Q: A lone tryptophan sits in a loop at this site on an SRPBCC family protein from Actinomycetota. What does a nanobody need to bind there?

Target: MVRPLCGCGRDSGQYRVPVIRVEVSREYPTTTAAAFDYITDPANWPDYWPDLIRVETPERSWAEPGDEMRLRMRFMRSEVVMQMALDRLVPAQVVEYHSRQDGMPELRHERHWEQRDNGFRYRIAVSYEPRPGAKGFFDRVLVRRGVKKALTRTLDNLESRLT

Starting nanobody: QVKLEESGGGLVQAGGSLRLSCAASERTENLEAMAWFRQAPGAEREFVAVISWSDGSTYYADSVKGRFTISRDNAKVTVYLQMNNLKREDTAVYFCAVILGSDGLAVFLEYYYWGQGTQVTVSS

Here is the predicted structure of the unmutated complex.
Amino acid sequence: MVRPLCGCGRDSGQYRVPVIRVEVSREYPTTTAAAFDYITDPANWPDYWPDLIRVETPERSWAEPGDEMRLRMRFMRSEVVMQMALDRLVPAQVVEYHSRQDGMPELRHERHWEQRDNGFRYRIAVSYEPRPGAKGFFDRVLVRRGVKKALTRTLDNLESRLT
Amino acid sequence: QVKLEESGGGLVQAGGSLRLSCAASERTENLEAMAWFRQAPGAEREFVAVISWSDGSTYYADSVKGRFTISRDNAKVTVYLQMNNLKREDTAVYFCAVILGSDGLAVFLEYYYWGQGTQVTVSS
């Protein structure tokens, strides 16, 4: 059983559900507008998204709340499908979306572009509610570790792209 | 690929103790956790305990908390289950499992390698 640390779920009526949040950030020397255009274009995702094999819905847009994408991701000797749905997009400022894949809790994603004197700070976060029982241990320990690595690799990969 | 060999099962009186071992055939950098499950006759396999390979954190099923302790030996790629104060309801075949992971967001909870199991029988 995962103990709540900062219980702020969307269910405020009966009880709090613990939320796990992983956040990383890095500064880049480009404008928020240029970075936003590059990062949010699905055609560019295979260039920087760790373990992304391909976007399976390349004909779809990623611009309006409710837009959906299907991504094929590598996992060891296997492949998994990630389904994504856009929740909020404010140009050069914020993208929020959620994703689902088999064997994991639903993930909520935030991406923020924060203007700085000599570039911008890209802040990316993932949050989720751990599942009960043994899956909760997996979600708290293994998933958290994997998410942290993936977000850090994303920032690393962007260094050669946002220069 | 990864082969698991459980040992340490046997017949023991209620209140007694046993220590199970499970050795993996080879070390792998993708090892995330090792776990014990058990299956009583006519029942589904149920979770017992898990240990994270990276930081040693543990989690136990409620039915065994305070009585069972999972531990590891990283060098031998071996997990142990110390079972104390055994009860008749602990009678089962005990299976060891390995959970492998990756450096991405794609993680399969169902990506387990299983051993053949070791019988634990608790008598009155």

A: The structures and binding outcomes we can draw on are all computed, with none measured. Numbering runs sequentially along each chain, not by an antibody scheme. Each variant is compared with the reference, the best design so far.

Q: Should we expect improvement from S to K at position 57 in CDR2 with L to F at position 109 in CDR3? The serine grazes target F137 and V141, the leucine target G103 and F138.

A: No, expect no meaningful change, so the reference stays. K57 rests on target V141 and F109 on target L142 and V143, but binder L105 loses a hydrogen bond to target Q101, perhaps offsetting this.

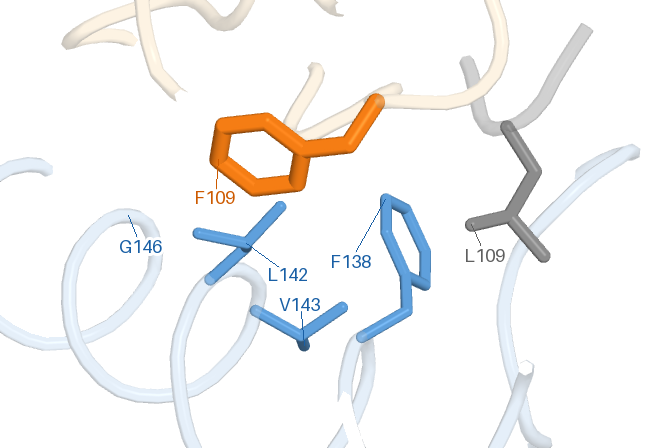
L to F at position 109, old side chain gray and new orange, with target F138, L142 and V143 in blue. In every panel, a dashed line is a polar contact in that particular model; a bond that most other predictions lack is treated as absent in the text.

Q: Would G to D at position 104 outcompete the reference? This CDR3 glycine's backbone hydrogen-bonds to target D51.

A: No, it is predicted to lose badly, with no reliable binding arrangement. Aspartate may crowd the loop and repel D51.

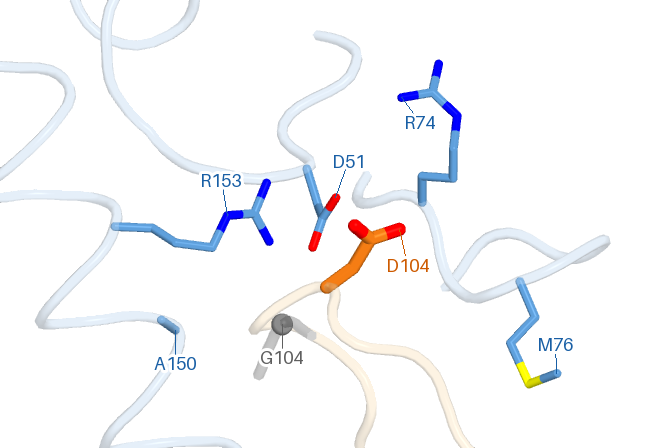
G to D at position 104, overlaid on the earlier pose, with target D51, R74 and R153.

Q: Rate G to Y at position 104 with Y to D at position 111. That changes the same glycine and a CDR3 tyrosine lying against target F75 and M76.

A: Very harmful, most likely. No convincing complex emerges. Both replacements of G104 add bulk, suggesting limited room, though D111 could also contribute.

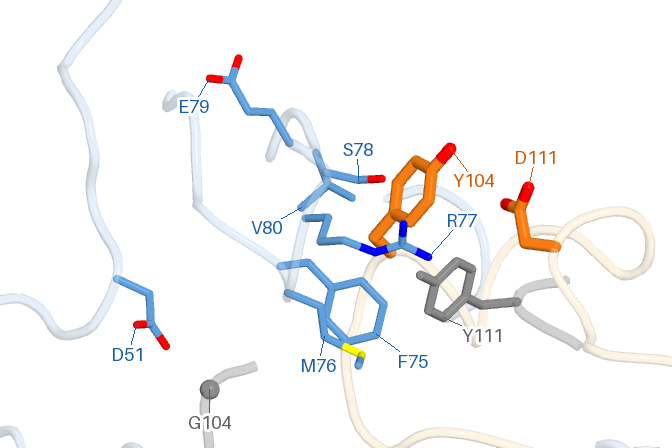
G to Y at position 104 and Y to D at position 111, overlaid on the earlier pose, with target D51, F75 and M76.

Q: How is recognition affected by E to M at position 110 with Y to E at position 113? In CDR3, E110 has no stable contact and Y113 brushes target R77.

A: Predicted recognition improves, and this becomes the reference. M110 settles against target F138 and L142, while E113 finds no lasting partner. Methionine plausibly suits that hydrophobic helix better than glutamate, but neither mutation is tested alone.

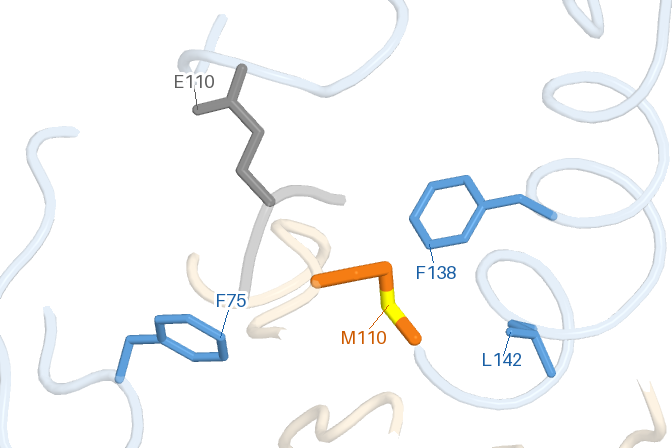
E to M at position 110, with target F75, F138 and L142.

Q: Is it true that S to L at position 52 with Y to I at position 59 leaves binding unaffected? In CDR2, S52 skims target F137, V141 and L142, and Y59 covers target G133, A134 and F137.

A: No, modelled binding drops. L52 meets target L142 and I59 meets target F137 and V141, while binder S54 leaves target R145. Added bulk or the missing ring may shift CDR2.

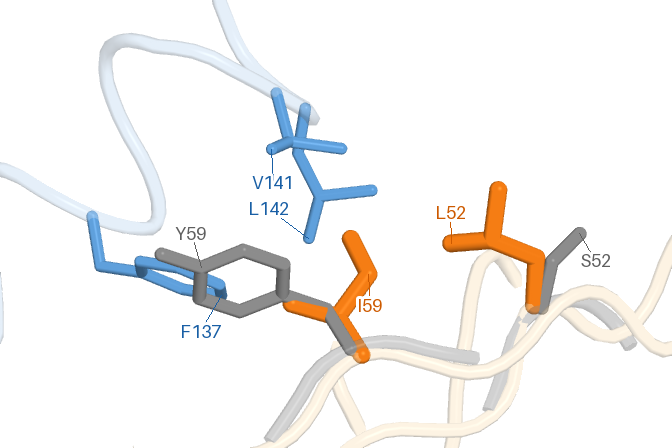
S to L at position 52 and Y to I at position 59, with target F137, V141 and L142.

Q: For tighter binding, is S to I at position 52 alone worth synthesizing, replacing that lightly touching serine?

A: No, it is predicted to bind worse. I52 presses on target L142, but S54 again leaves target R145, and Y59 loses target G133 and A134. The larger side chain seems to displace its neighbours.

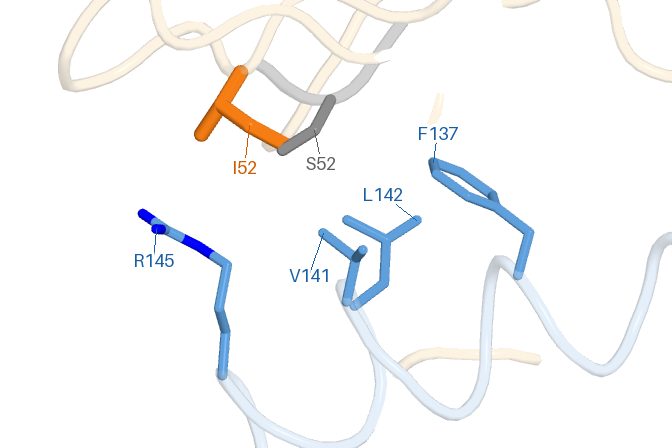
S to I at position 52, with target F137, V141, L142 and R145.

Q: Should we expect improvement from E to Q at position 32? This CDR1 glutamate lies on target L142 and forms a salt bridge with target R145.

A: No, expect a decline. Q32 keeps the packing but loses the salt bridge, suggesting that the charge matters.

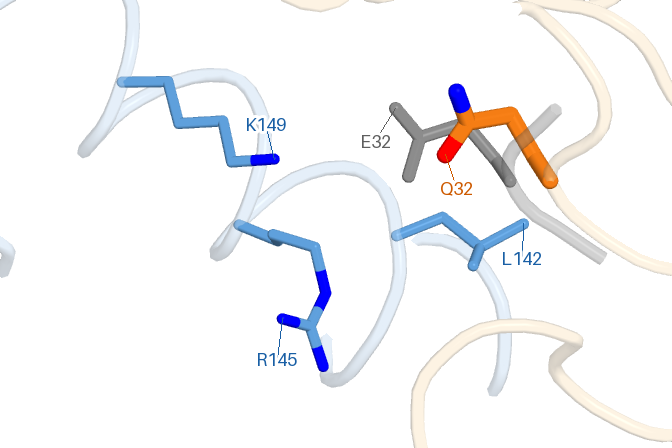
E to Q at position 32, with target L142, R145 and K149.

Q: Would Y to I at position 59 with F to L at position 108 beat the reference? Y59 covers target G133, A134 and F137, and CDR3's F108 nestles against target M104, L107 and V143.

A: No, it is expected to lose heavily, with no dependable pose. Removing both rings may leave hydrophobic surfaces poorly covered, though their effects cannot be separated.

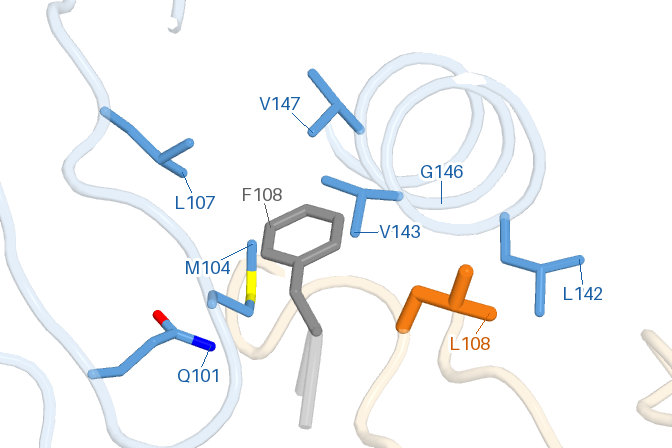
F to L at position 108, with target M104, L107 and V143.

Q: Rate Y to R at position 111, where the tyrosine now leans on target F75.

A: Beneficial, by prediction, and it is carried forward. R111 lies along target M76, and binder L105 gains target M73 and the tryptophan, W49. Better CDR3 seating may outweigh the like charge of nearby target R77.

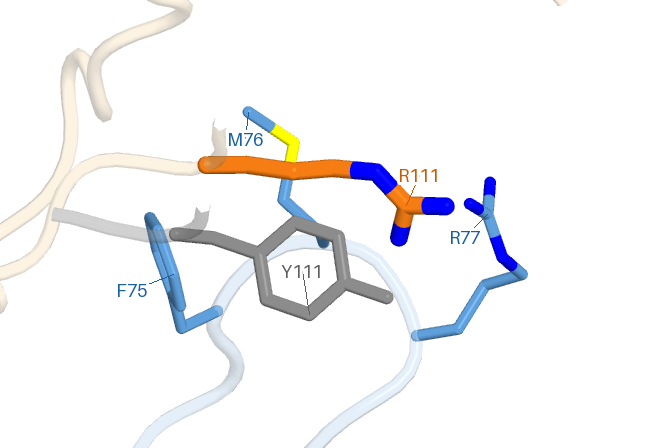
Y to R at position 111, with target F75, M76 and R77.

Q: What does V to N at position 107 do to recognition? This CDR3 valine sits against target V143 and V147.

A: Computed recognition suffers greatly. N107 contacts target G146 instead, and binder L105 loses target W49 and M73. A polar amide probably suits those valines poorly.

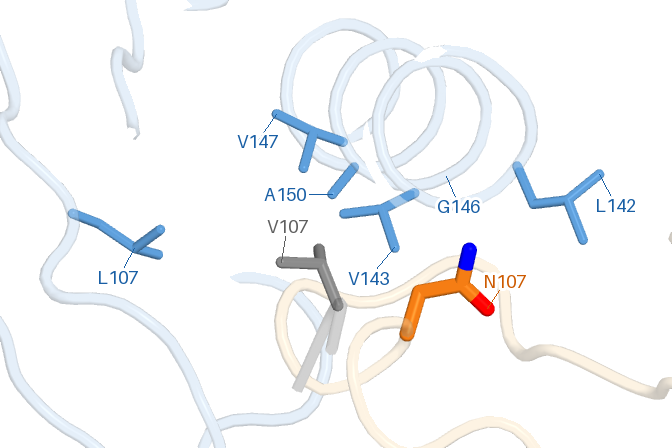
V to N at position 107, with target V143, G146 and V147.

Q: Would S to T at position 52 leave binding unaffected, given the serine's faint contact with target F137, V141 and L142?

A: No, predicted binding falls. T52 packs against target F137 and L142, while binder L105 loses target M73. Even one extra methyl group may disturb the fit.

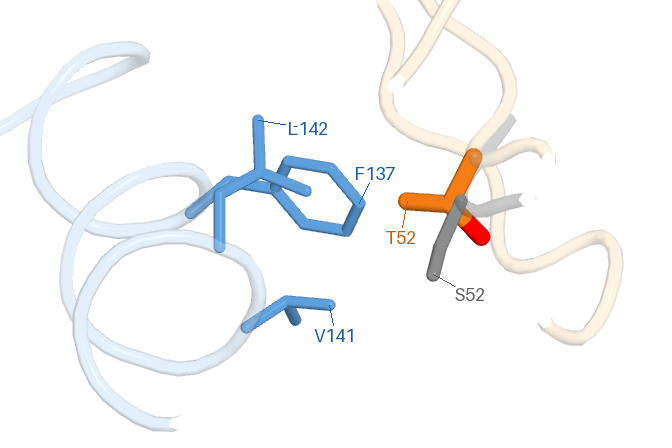
S to T at position 52, with target F137, V141 and L142.

Q: Is V to N at position 107 with L to N at position 109 worth making? The valine contacts target V143 and V147, the leucine now target F75 and V80.

A: No, expect far weaker binding. N109 keeps target F75, but N107 makes only glancing contacts, away from the helix. Losing the valine's packing again seems responsible.

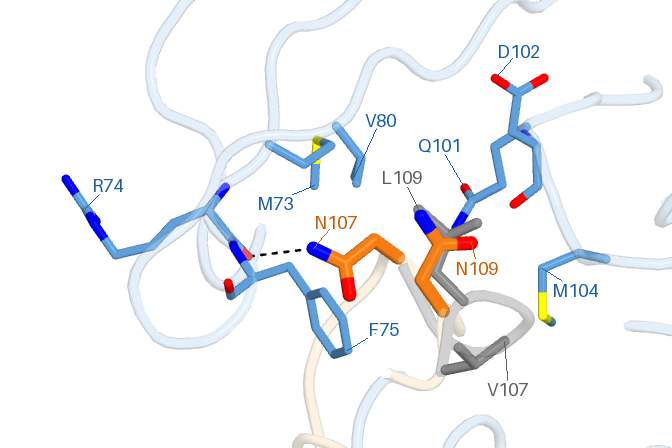
V to N at position 107 and L to N at position 109, with target M73, F75, V80 and Q101.

Q: Should we expect improvement from L to N at position 109 alone, replacing the leucine on target F75 and V80?

A: Yes, improvement is expected, making this the reference. N109 retains F75 and hydrogen-bonds to target Q101, while binder L105 gains a backbone hydrogen bond with target P50. This amide probably helps because it has a polar partner, which further implicates N107 in the pair's decline.

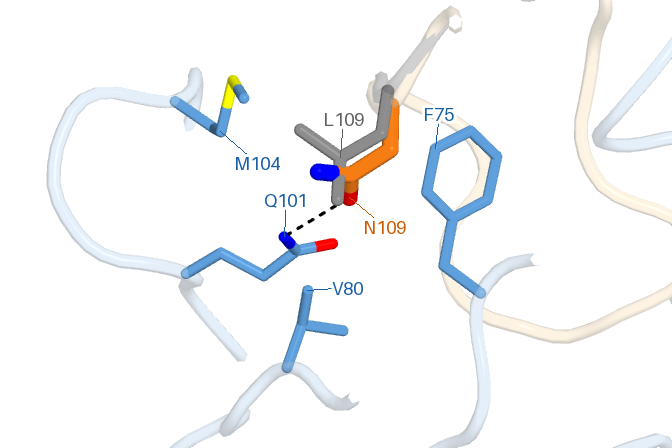
L to N at position 109, with target F75, V80 and Q101.

Q: Would D to E at position 103 with F to Y at position 108 outcompete that? CDR3's D103 holds target R153 through packing and a backbone hydrogen bond. F108 touches target M104, P105, L107, Y128 and V143.

A: No, it is predicted to fall far behind. E103 makes only slight contacts, Y108 trades target P105 and Y128 for Q101 and V147, and binder V107 loses its packing. The longer acid, the added hydroxyl or both may unseat the loop.

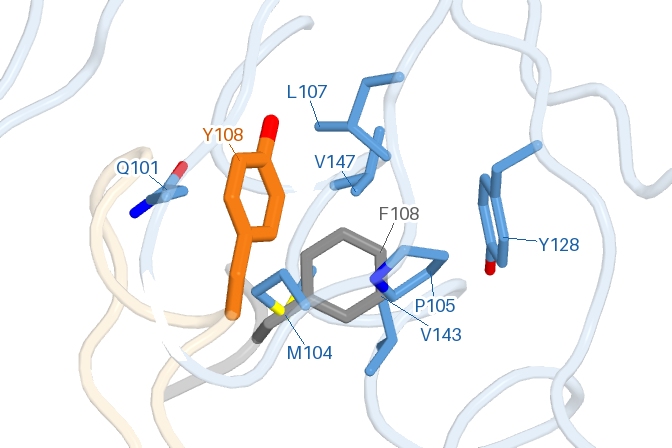
F to Y at position 108, with target Q101, M104, P105, L107 and Y128.

Q: Rate N to L at position 30, a CDR1 residue currently without a steady contact.

A: Neutral, most likely, so it is not kept. L30 only brushes target M76, apparently too peripheral to matter.

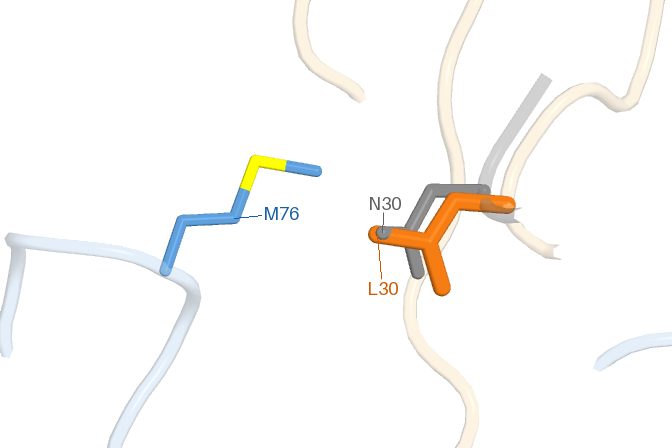
N to L at position 30, with target M76.

Q: How does G to A at position 101 affect recognition? This CDR3 glycine lightly touches target F75 and M76.

A: Modelled recognition suffers sharply. A101 still grazes F75, but binder D103 and L105 lose their backbone hydrogen bonds to target R153 and P50. Glycine may permit a loop shape that alanine resists.

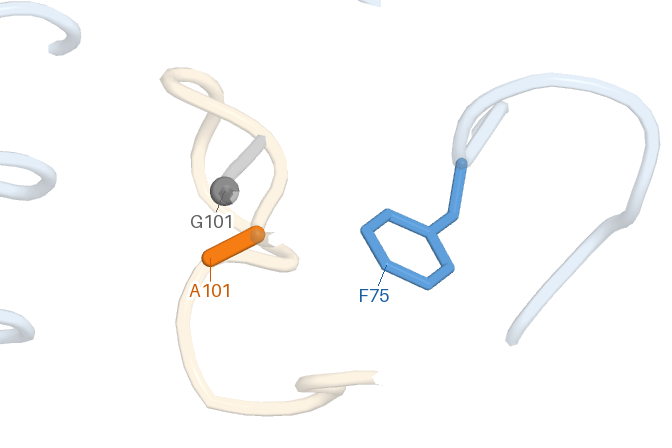
G to A at position 101, with target F75.

Q: Is binding unaffected by D to S at position 103, where aspartate rests on target R153 and makes a backbone hydrogen bond to it?

A: Yes, essentially, in the prediction, and the reference stays. S103 keeps that bond and adds hydrogen bonds to target D51 and R153, so the charge looks dispensable.

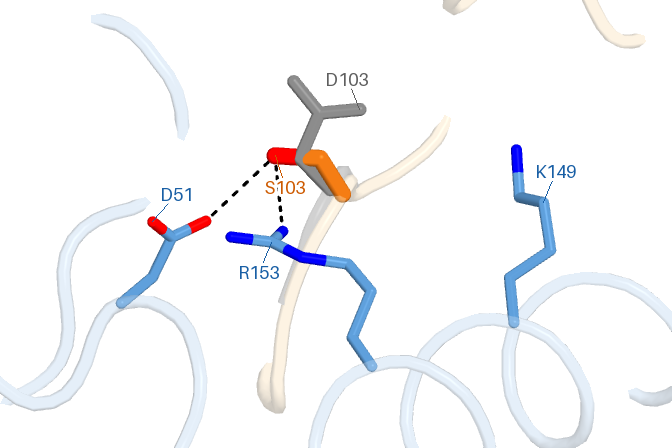
D to S at position 103, with target D51, K149 and R153.

Q: Which design is best overall?

A: The one carrying L to N at position 109, E to M at position 110, Y to R at position 111 and Y to E at position 113. Its predicted binding is far better than the start's, with a confidently modelled interface.

Final nanobody: QVKLEESGGGLVQAGGSLRLSCAASERTENLEAMAWFRQAPGAEREFVAVISWSDGSTYYADSVKGRFTISRDNAKVTVYLQMNNLKREDTAVYFCAVILGSDGLAVFNMRYEWGQGTQVTVSS

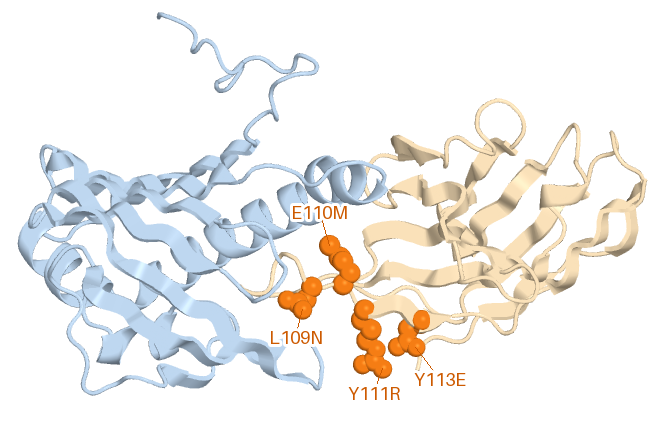
The final complex, target pale blue and binder pale orange, with changed side chains as orange spheres.

Q: What does this target want from a binder?

A: The predictions favor a CDR3 with hydrophobic anchors: L105 on target W49, P50 and M73, V107 on target V143 and V147, F108 among target M104, L107 and Y128, and probably M110 on target L142. They also favor polar residues with suitable partners: N109 bonding to target Q101, R111 lying along target F75 and M76, and acidic E32 facing target R145 and K149. In CDR2, Y59 covers target G133, A134 and F137.

They favor keeping binder positions 101 and 104 as glycine and 52 as small as serine, while 103 accepts aspartate or serine. They weigh against neutralizing E32, putting an amide at 107, or adding bulk that gains one contact while disturbing its neighbours.